Side-chain changes in a nanobody modelled against a ribosomal protein L7Ae family protein

The target was a ribosomal protein L7Ae family protein from Candidatus Dojkabacteria.

Target sequence (possibly a single domain): MSETKTKENNKHVPMRTCIVMHKKLPKSELLRIVKTEDGKVSVDLKGKLKGRGANIIPEVAVFEQAIKKGMFERALKLGHKFSPAEVESLKEEFLDALEERKFRPKNKPVSIRVDKEDLEKIQS

Starting nanobody (numbered sequentially along the chain): QVQLQESGGGLVQAGGSLRLSCAASGNISNIFFEGWYRQAPGKEREFVAGIFFSLLIIADSVKGRFTISRDNAKNTVYLQMNSLKPEDTAVYYCAAQDFVTGQPYWGQGTQVTVSS

Computed backbone of the complex, before any changes:
Amino acid sequence: MSETKTKENNKHVPMRTCIVMHKKLPKSELLRIVKTEDGKVSVDLKGKLKGRGANIIPEVAVFEQAIKKGMFERALKLGHKFSPAEVESLKEEFLDALEERKFRPKNKPVSIRVDKEDLEKIQS
Amino acid sequence: QVQLQESGGGLVQAGGSLRLSCAASGNISNIFFEGWYRQAPGKEREFVAGIFFSLLIIADSVKGRFTISRDNAKNTVYLQMNSLKPEDTAVYYCAAQDFVTGQPYWGQGTQVTVSS
């Protein structure tokens, strides 16, 4: 019996940038927010929604800053500011996604490589 | 204000282990990063390991030998250093950063010396 050589999947970890912190992290460590073709903005927990996307670190403080500074409107090219109702709806989806992520069958936190330049960008 | 107190440094033989501790106190509710840097004589300070929100980050140069963890009840971050080499000899600094203000905080440093 010969052992078939398998691909090293961890060598090609997809990376994305958080729009708030400007930090490049593995895609699996970020939460995607999507503007779909009908113009609705939703959390894309499963990565299946089609449309323009923006990634954020899945923390309430980061979400709140994105809302406060209009970062979703710019990143998704909305052309208008969120209404209060849209903010509340998106926040509810975001909080639900955080809860679902806690129960996701995931192993221990994974060490990732972050260079010095990326960490320095957090200061602003 | 945030205060960082390092401990656990010392002299150890090559191949040995040490555990560094960094206890944080003060107004830590907005701290999003805590970690370790090191500086050997004549060299620039370099990143070793850190906790960025909930993500553990390890520098490539120590991956597989060093690990980082946190005890939230004690507000303490640990750097477990295994398989130590003479090139790991440095002053190790704990660092933290506030998300709201951007203010960085540094500990005073703890000496780690690895003899051959």

All structures and effects on binding were computed, and none was measured.

1. According to the prediction, F32W in CDR1 made the binder worse at holding the target than the starting design, the initial reference. Phe32 had rested against target Met21, a flexible, nonpolar loop residue. With tryptophan the complex could not be modelled reliably, possibly because the larger ring did not fit.

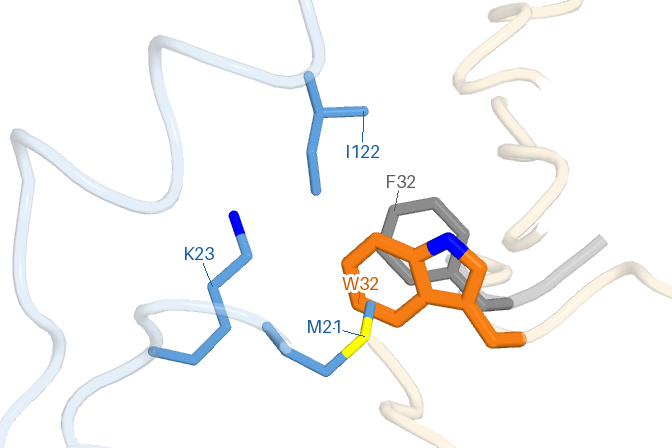
F32W near target Met21, Lys23 and Ile122, with the old side chain gray, the new one orange and target residues blue. The close-ups each come from a single predicted structure, whose polar contacts are dashed; some don't hold up in repeat predictions, and the text doesn't count them.

2. Of the reference and the F32V variant, the better predicted binder was the reference. Valine kept the position nonpolar but may have been too short to reach target Met21, and the binding mode became uncertain. Neither a larger nor a smaller side chain had matched Phe32.

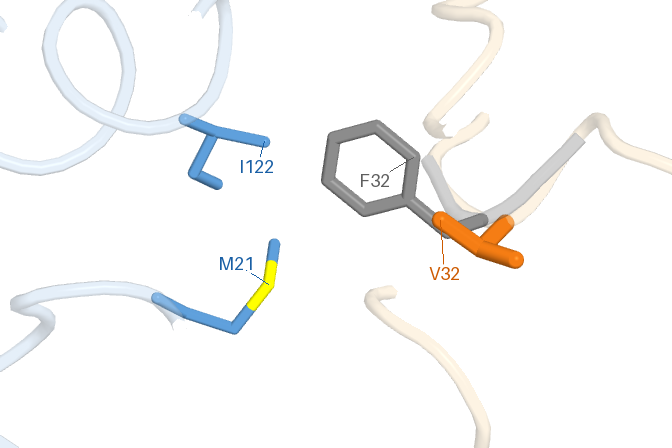
F32V overlaid on the reference pose, with target Met21 and Ile122.

3. Under F99S in CDR3, the predicted affinity moved downward. Phe99 had covered target Met21 and the helical residues Ala61, Val62 and Gln65. The variant had no dependable placement, plausibly because a small, polar serine could not cover this largely nonpolar patch.

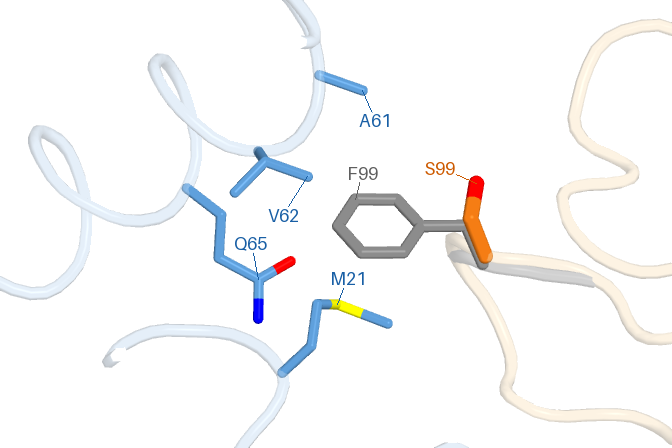
F99S overlaid on the reference pose, with target Met21, Ala61, Val62 and Gln65.

4. The CDR2 pair F52W and I57W appeared detrimental to predicted binding. Binder Phe52 had lain against target Lys23 and Ile57, and binder Ile57 against target Ile112 and Val114. Two bulky indole rings may have crowded this surface, but the model was too uncertain to show it, and neither change was tested alone.

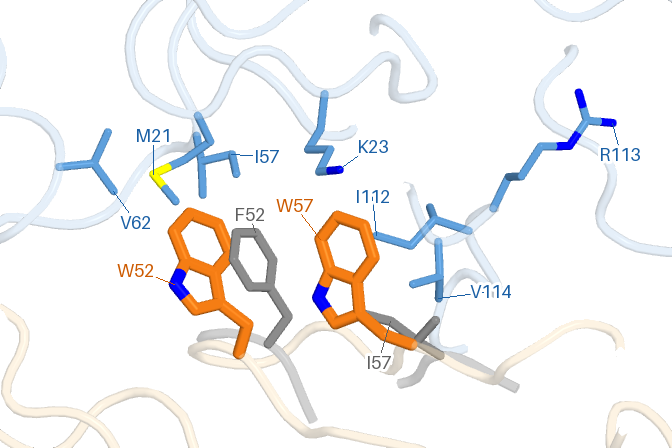
F52W and I57W, with target residues including Lys23, Ile57, Ile112 and Val114.

5. I57P was predicted to weaken the binder's hold on the target. No reliable pose remained to replace the packing of binder Ile57 on target Ile112 and Val114. Proline has little reach and restricts the backbone, either of which could have disturbed CDR2 beside this target strand.

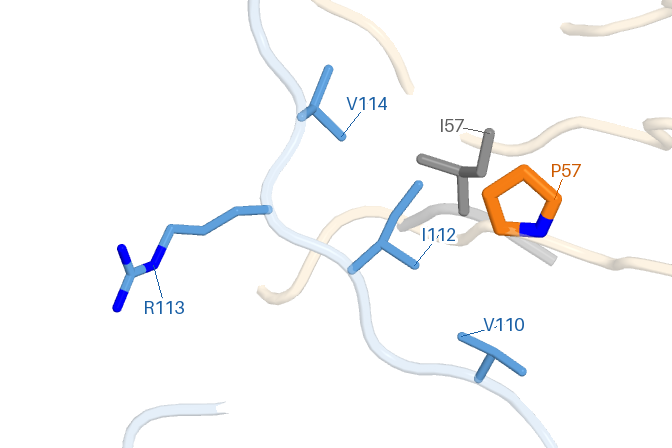
I57P, with target Val110, Ile112, Arg113 and Val114.

6. Between the reference and the variant carrying L56I and G102D, the prediction favored the reference. Leu56 in CDR2 had leaned on target Pro109, while Gly102 in CDR3 had only grazed target Gln123. The changes added branching near the backbone at one site and charge in place of a flexible glycine at the other. The resulting model was unreliable and did not reveal which mattered.

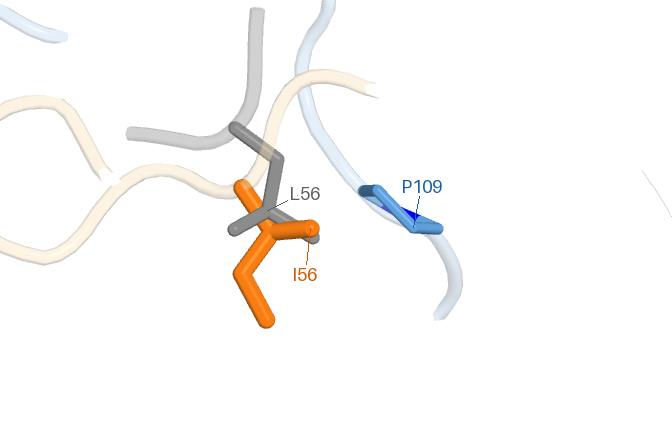
L56I beside target Pro109.

7. With F53Y and P104R, the computed affinity fell. Phe53 in CDR2 had sat against target Ile57, Glu59 and Val62, whereas Pro104 in CDR3 had made marginal contact with target Gln123. A hydroxyl on a partly nonpolar patch or the loss of proline's rigidity could have been responsible, but the variant's position on the target was unresolved.

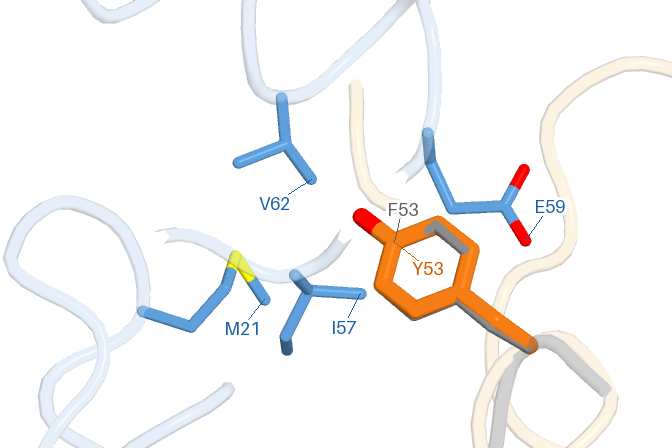
F53Y overlaid on the reference pose, with target Met21, Ile57, Glu59 and Val62.

8. I58V with F99L appeared unfavorable for binding in the model. Ile58 in CDR2 had brushed target Ser111 and Ile112, and Phe99 had covered target Met21 and the neighboring helix. Both changes trimmed nonpolar side chains, and the variant did not dock convincingly. Their separate effects could not be distinguished.

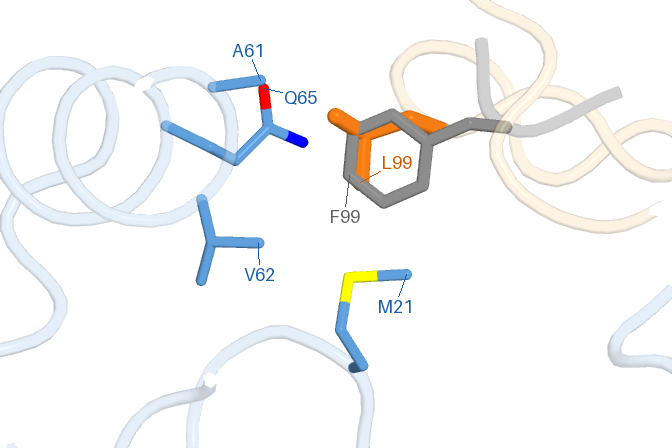
F99L, with target Met21, Ala61, Val62 and Gln65.

9. According to the prediction, L55R in CDR2 left the binder less able to hold the target. Leu55 had packed against target Leu25 and Glu29. Arginine could in principle have paired with the glutamate, but no trustworthy pose emerged. Its charged, flexible side chain may have been a poor partner for target Leu25.

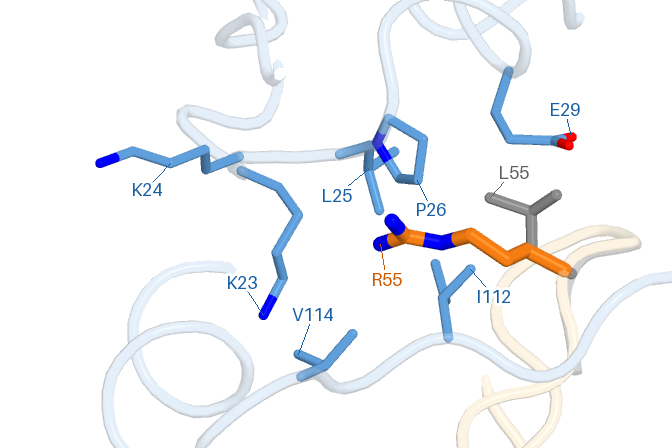
L55R overlaid on the reference pose, with target residues including Lys23, Leu25 and Glu29.

10. Of the reference and the variant with F33E and L55Y, the variant was by far the better predicted binder, and it became the reference. In CDR1, Phe33 had scarcely reached target Leu119, whereas Glu33 formed a salt bridge with target Lys23. Tyr55 kept the contacts of Leu55 with target Leu25 and Glu29, added Val110 and hydrogen-bonded to Glu29. Its ring and hydroxyl thus seemed to suit a site that was both nonpolar and acidic.

The pose also shifted. Binder Phe32 moved from target Met21 to Ala61, Phe99 gained target Val20, and Phe53 left target Ile57. The gain could not be assigned to either change alone.

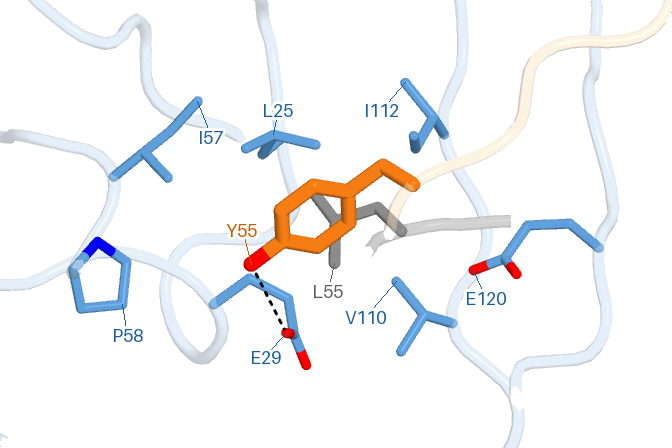
L55Y, with target residues including Leu25, Glu29 and Val110.

11. Under F53L and Y55F, the predicted affinity dropped sharply. In the new reference, Phe53 had packed on target Met21, Glu59 and Val62, and leucine offered a smaller surface for that role. Phenylalanine at position 55 kept the ring but lacked the hydroxyl for bonding to target Glu29. Either loss might explain why the complex was no longer well defined.

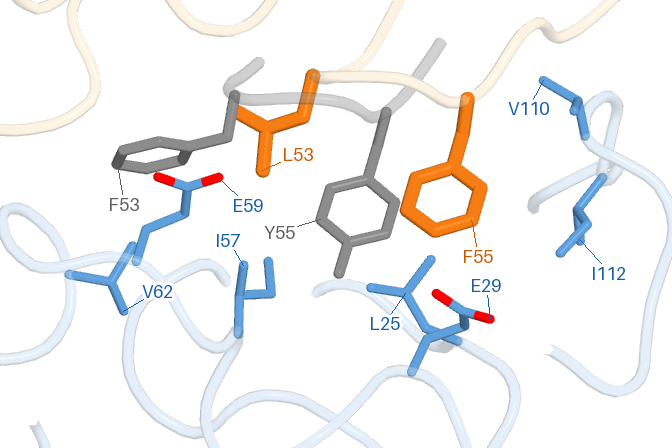
F53L and Y55F, with target residues including Leu25, Glu29, Glu59 and Val62.

12. F52R appeared severely detrimental to predicted binding. Phe52 had occupied a central site formed by target Met21, Lys23, Leu25, Ile57 and Ile112. Arginine gave no credible pose, probably because it brought a positive charge into a mostly nonpolar site next to a lysine.

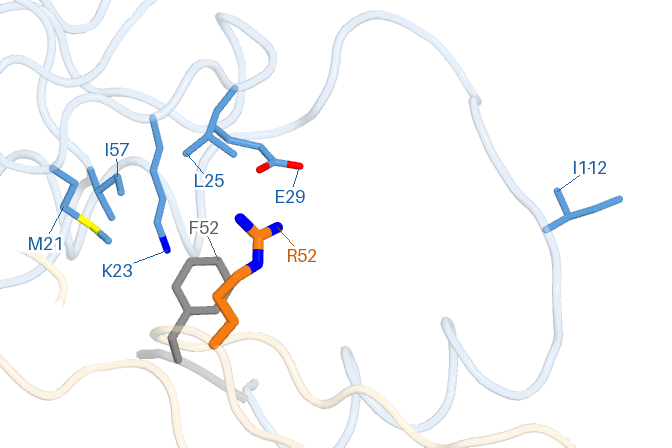
F52R, with target residues including Met21, Lys23, Leu25, Ile57 and Ile112.

13. I57E was predicted to make the binder better at holding the target, and it was carried forward. Binder Glu57 retained the isoleucine's contacts with target Ile112 and Val114, and it also packed against target Lys23 and formed a salt bridge with it. The backbone of Phe99 gained a hydrogen bond to target Gln65. Unlike proline, glutamate apparently had the reach to preserve the packing while adding a complementary charge.

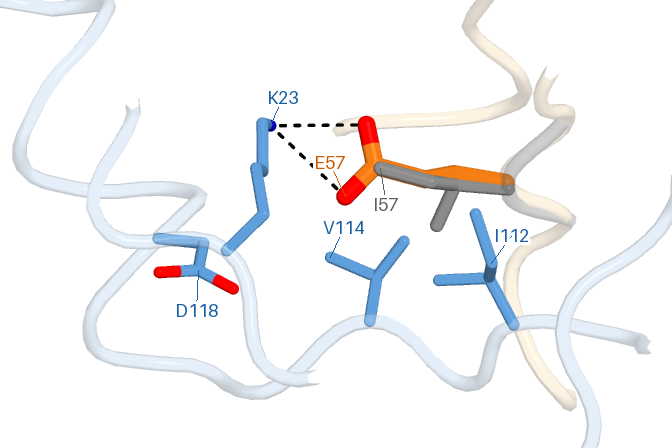
I57E with the previous binder overlaid on the new pose, beside target Lys23, Ile112, Val114 and Asp118.

14. Between the reference and the variant with F53I and Y55A, the prediction strongly favored the reference. The changes removed the ring that lay on target Met21, Glu59 and Val62, along with the tyrosine that contacted target Leu25 and hydrogen-bonded to Glu29. No stable placement was found, consistent with a need for at least one of these aromatic side chains.

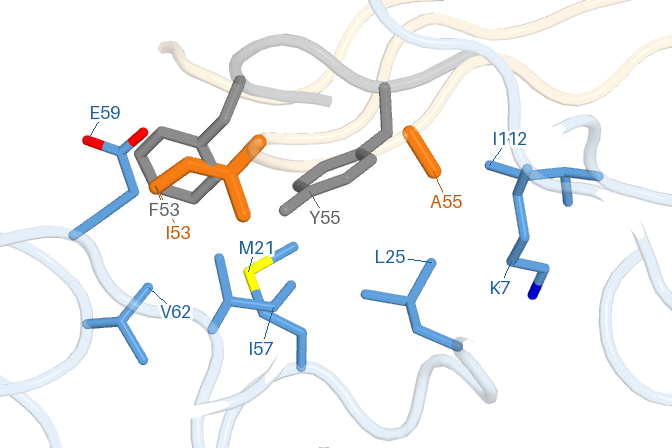
F53I and Y55A overlaid on the reference pose, with target residues including Met21, Leu25, Glu59 and Val62.

15. With F53G alone, the computed affinity fell steeply. Glycine left no side chain to meet target Met21, Glu59 and Val62, and the binding mode became indeterminate. This isolated position 53 as important, probably for its packing, although added loop flexibility may have contributed.

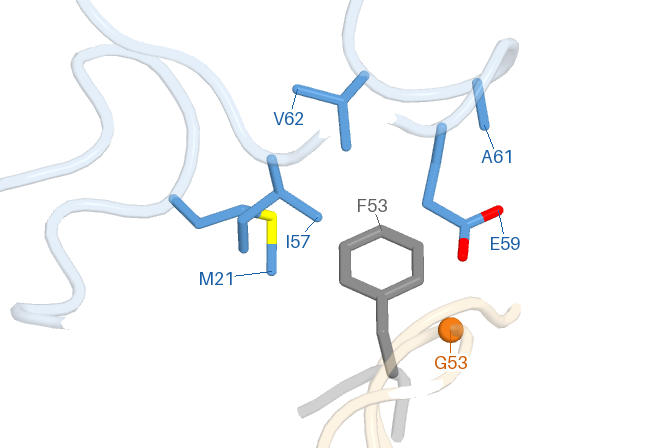
F53G, with target Met21, Ile57, Glu59, Ala61 and Val62.

16. F99L, this time alone, appeared beneficial to predicted binding and was retained. Leu99 kept the packing on target Ala61 and Gln65 and the backbone hydrogen bond to Gln65, but gave up target Val20, Met21 and Val62. Binder Val100 also lost a backbone hydrogen bond to target Lys69. These losses did not explain the improvement. The contrast with variant 8 could reflect the absence of I58V or the changes adopted since.

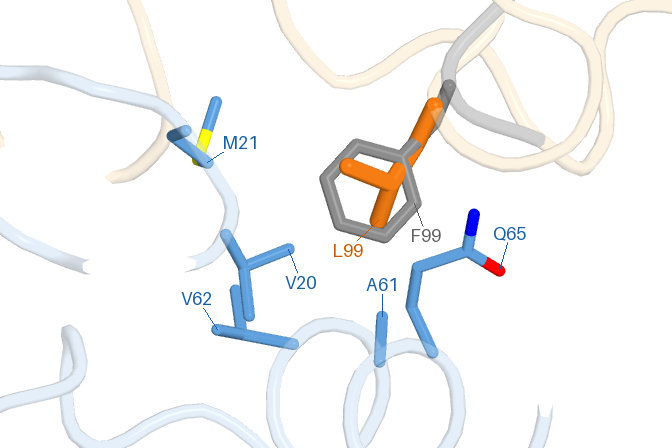
F99L, with target Val20, Met21, Ala61, Val62 and Gln65.

17. According to the prediction, F52Q with Y55Q made the binder much worse at holding the target. Phe52 had filled the central nonpolar site. Tyr55 had packed on target Leu25, Glu29 and Val110 and hydrogen-bonded to both the side chain and the backbone of Glu29. Glutamine can form hydrogen bonds but lacks a broad nonpolar face, which may be why the variant could not be placed with confidence.

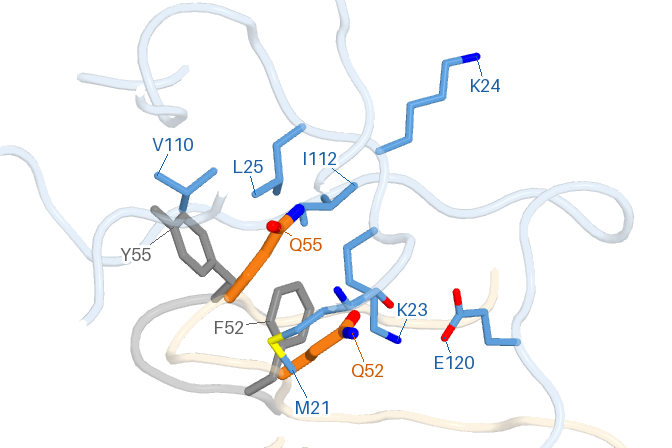
F52Q and Y55Q overlaid on the reference pose, with target residues including Met21, Lys23, Leu25, Val110 and Ile112.

The best design overall was variant 16, carrying F33E, L55Y, I57E and F99L. It was predicted to bind far better than the starting design, and its interface was modelled with confidence.

Final sequence: QVQLQESGGGLVQAGGSLRLSCAASGNISNIFEEGWYRQAPGKEREFVAGIFFSYLEIADSVKGRFTISRDNAKNTVYLQMNSLKPEDTAVYYCAAQDLVTGQPYWGQGTQVTVSS

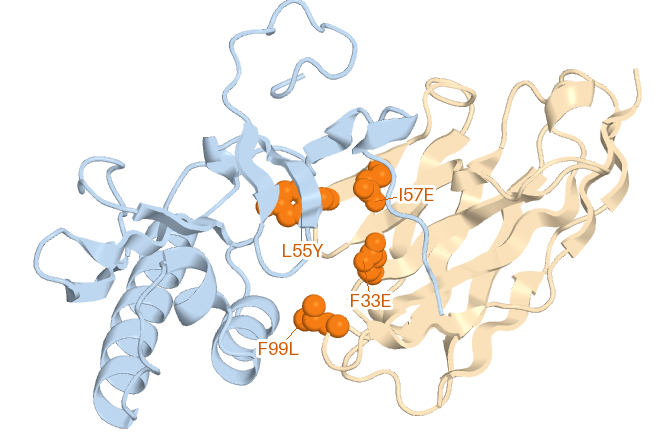
The final complex, with the target pale blue, the binder pale orange and the side chains that differ from the start as orange spheres.

Taken together, the predictions favored an aromatic CDR2 supported by acidic side chains. They called for phenylalanine at binder position 52, among target Met21, Lys23, Leu25, Ile57 and Ile112, and at position 53, against target Met21, Glu59 and Val62. Tyrosine at 55 combined packing with hydrogen bonds to target Glu29, and glutamates at 33 and 57 both paired with target Lys23. Of these three substitutions, only I57E was tested alone.

Around this core, the models favored Phe32 and Leu99 against the target helix bearing Ala61 and Gln65. The backbone of binder Leu56 hydrogen-bonded to that of target Val110 and Ile112, while binder Tyr37, Phe47, Pro104 and Trp106 packed on the target's C-terminal segment around Ile122. The predictions argued against arginine at 52 or 55, glycine at 53, proline at 57, serine at 99, tryptophan or valine at 32, and replacing the CDR2 aromatic residues in pairs.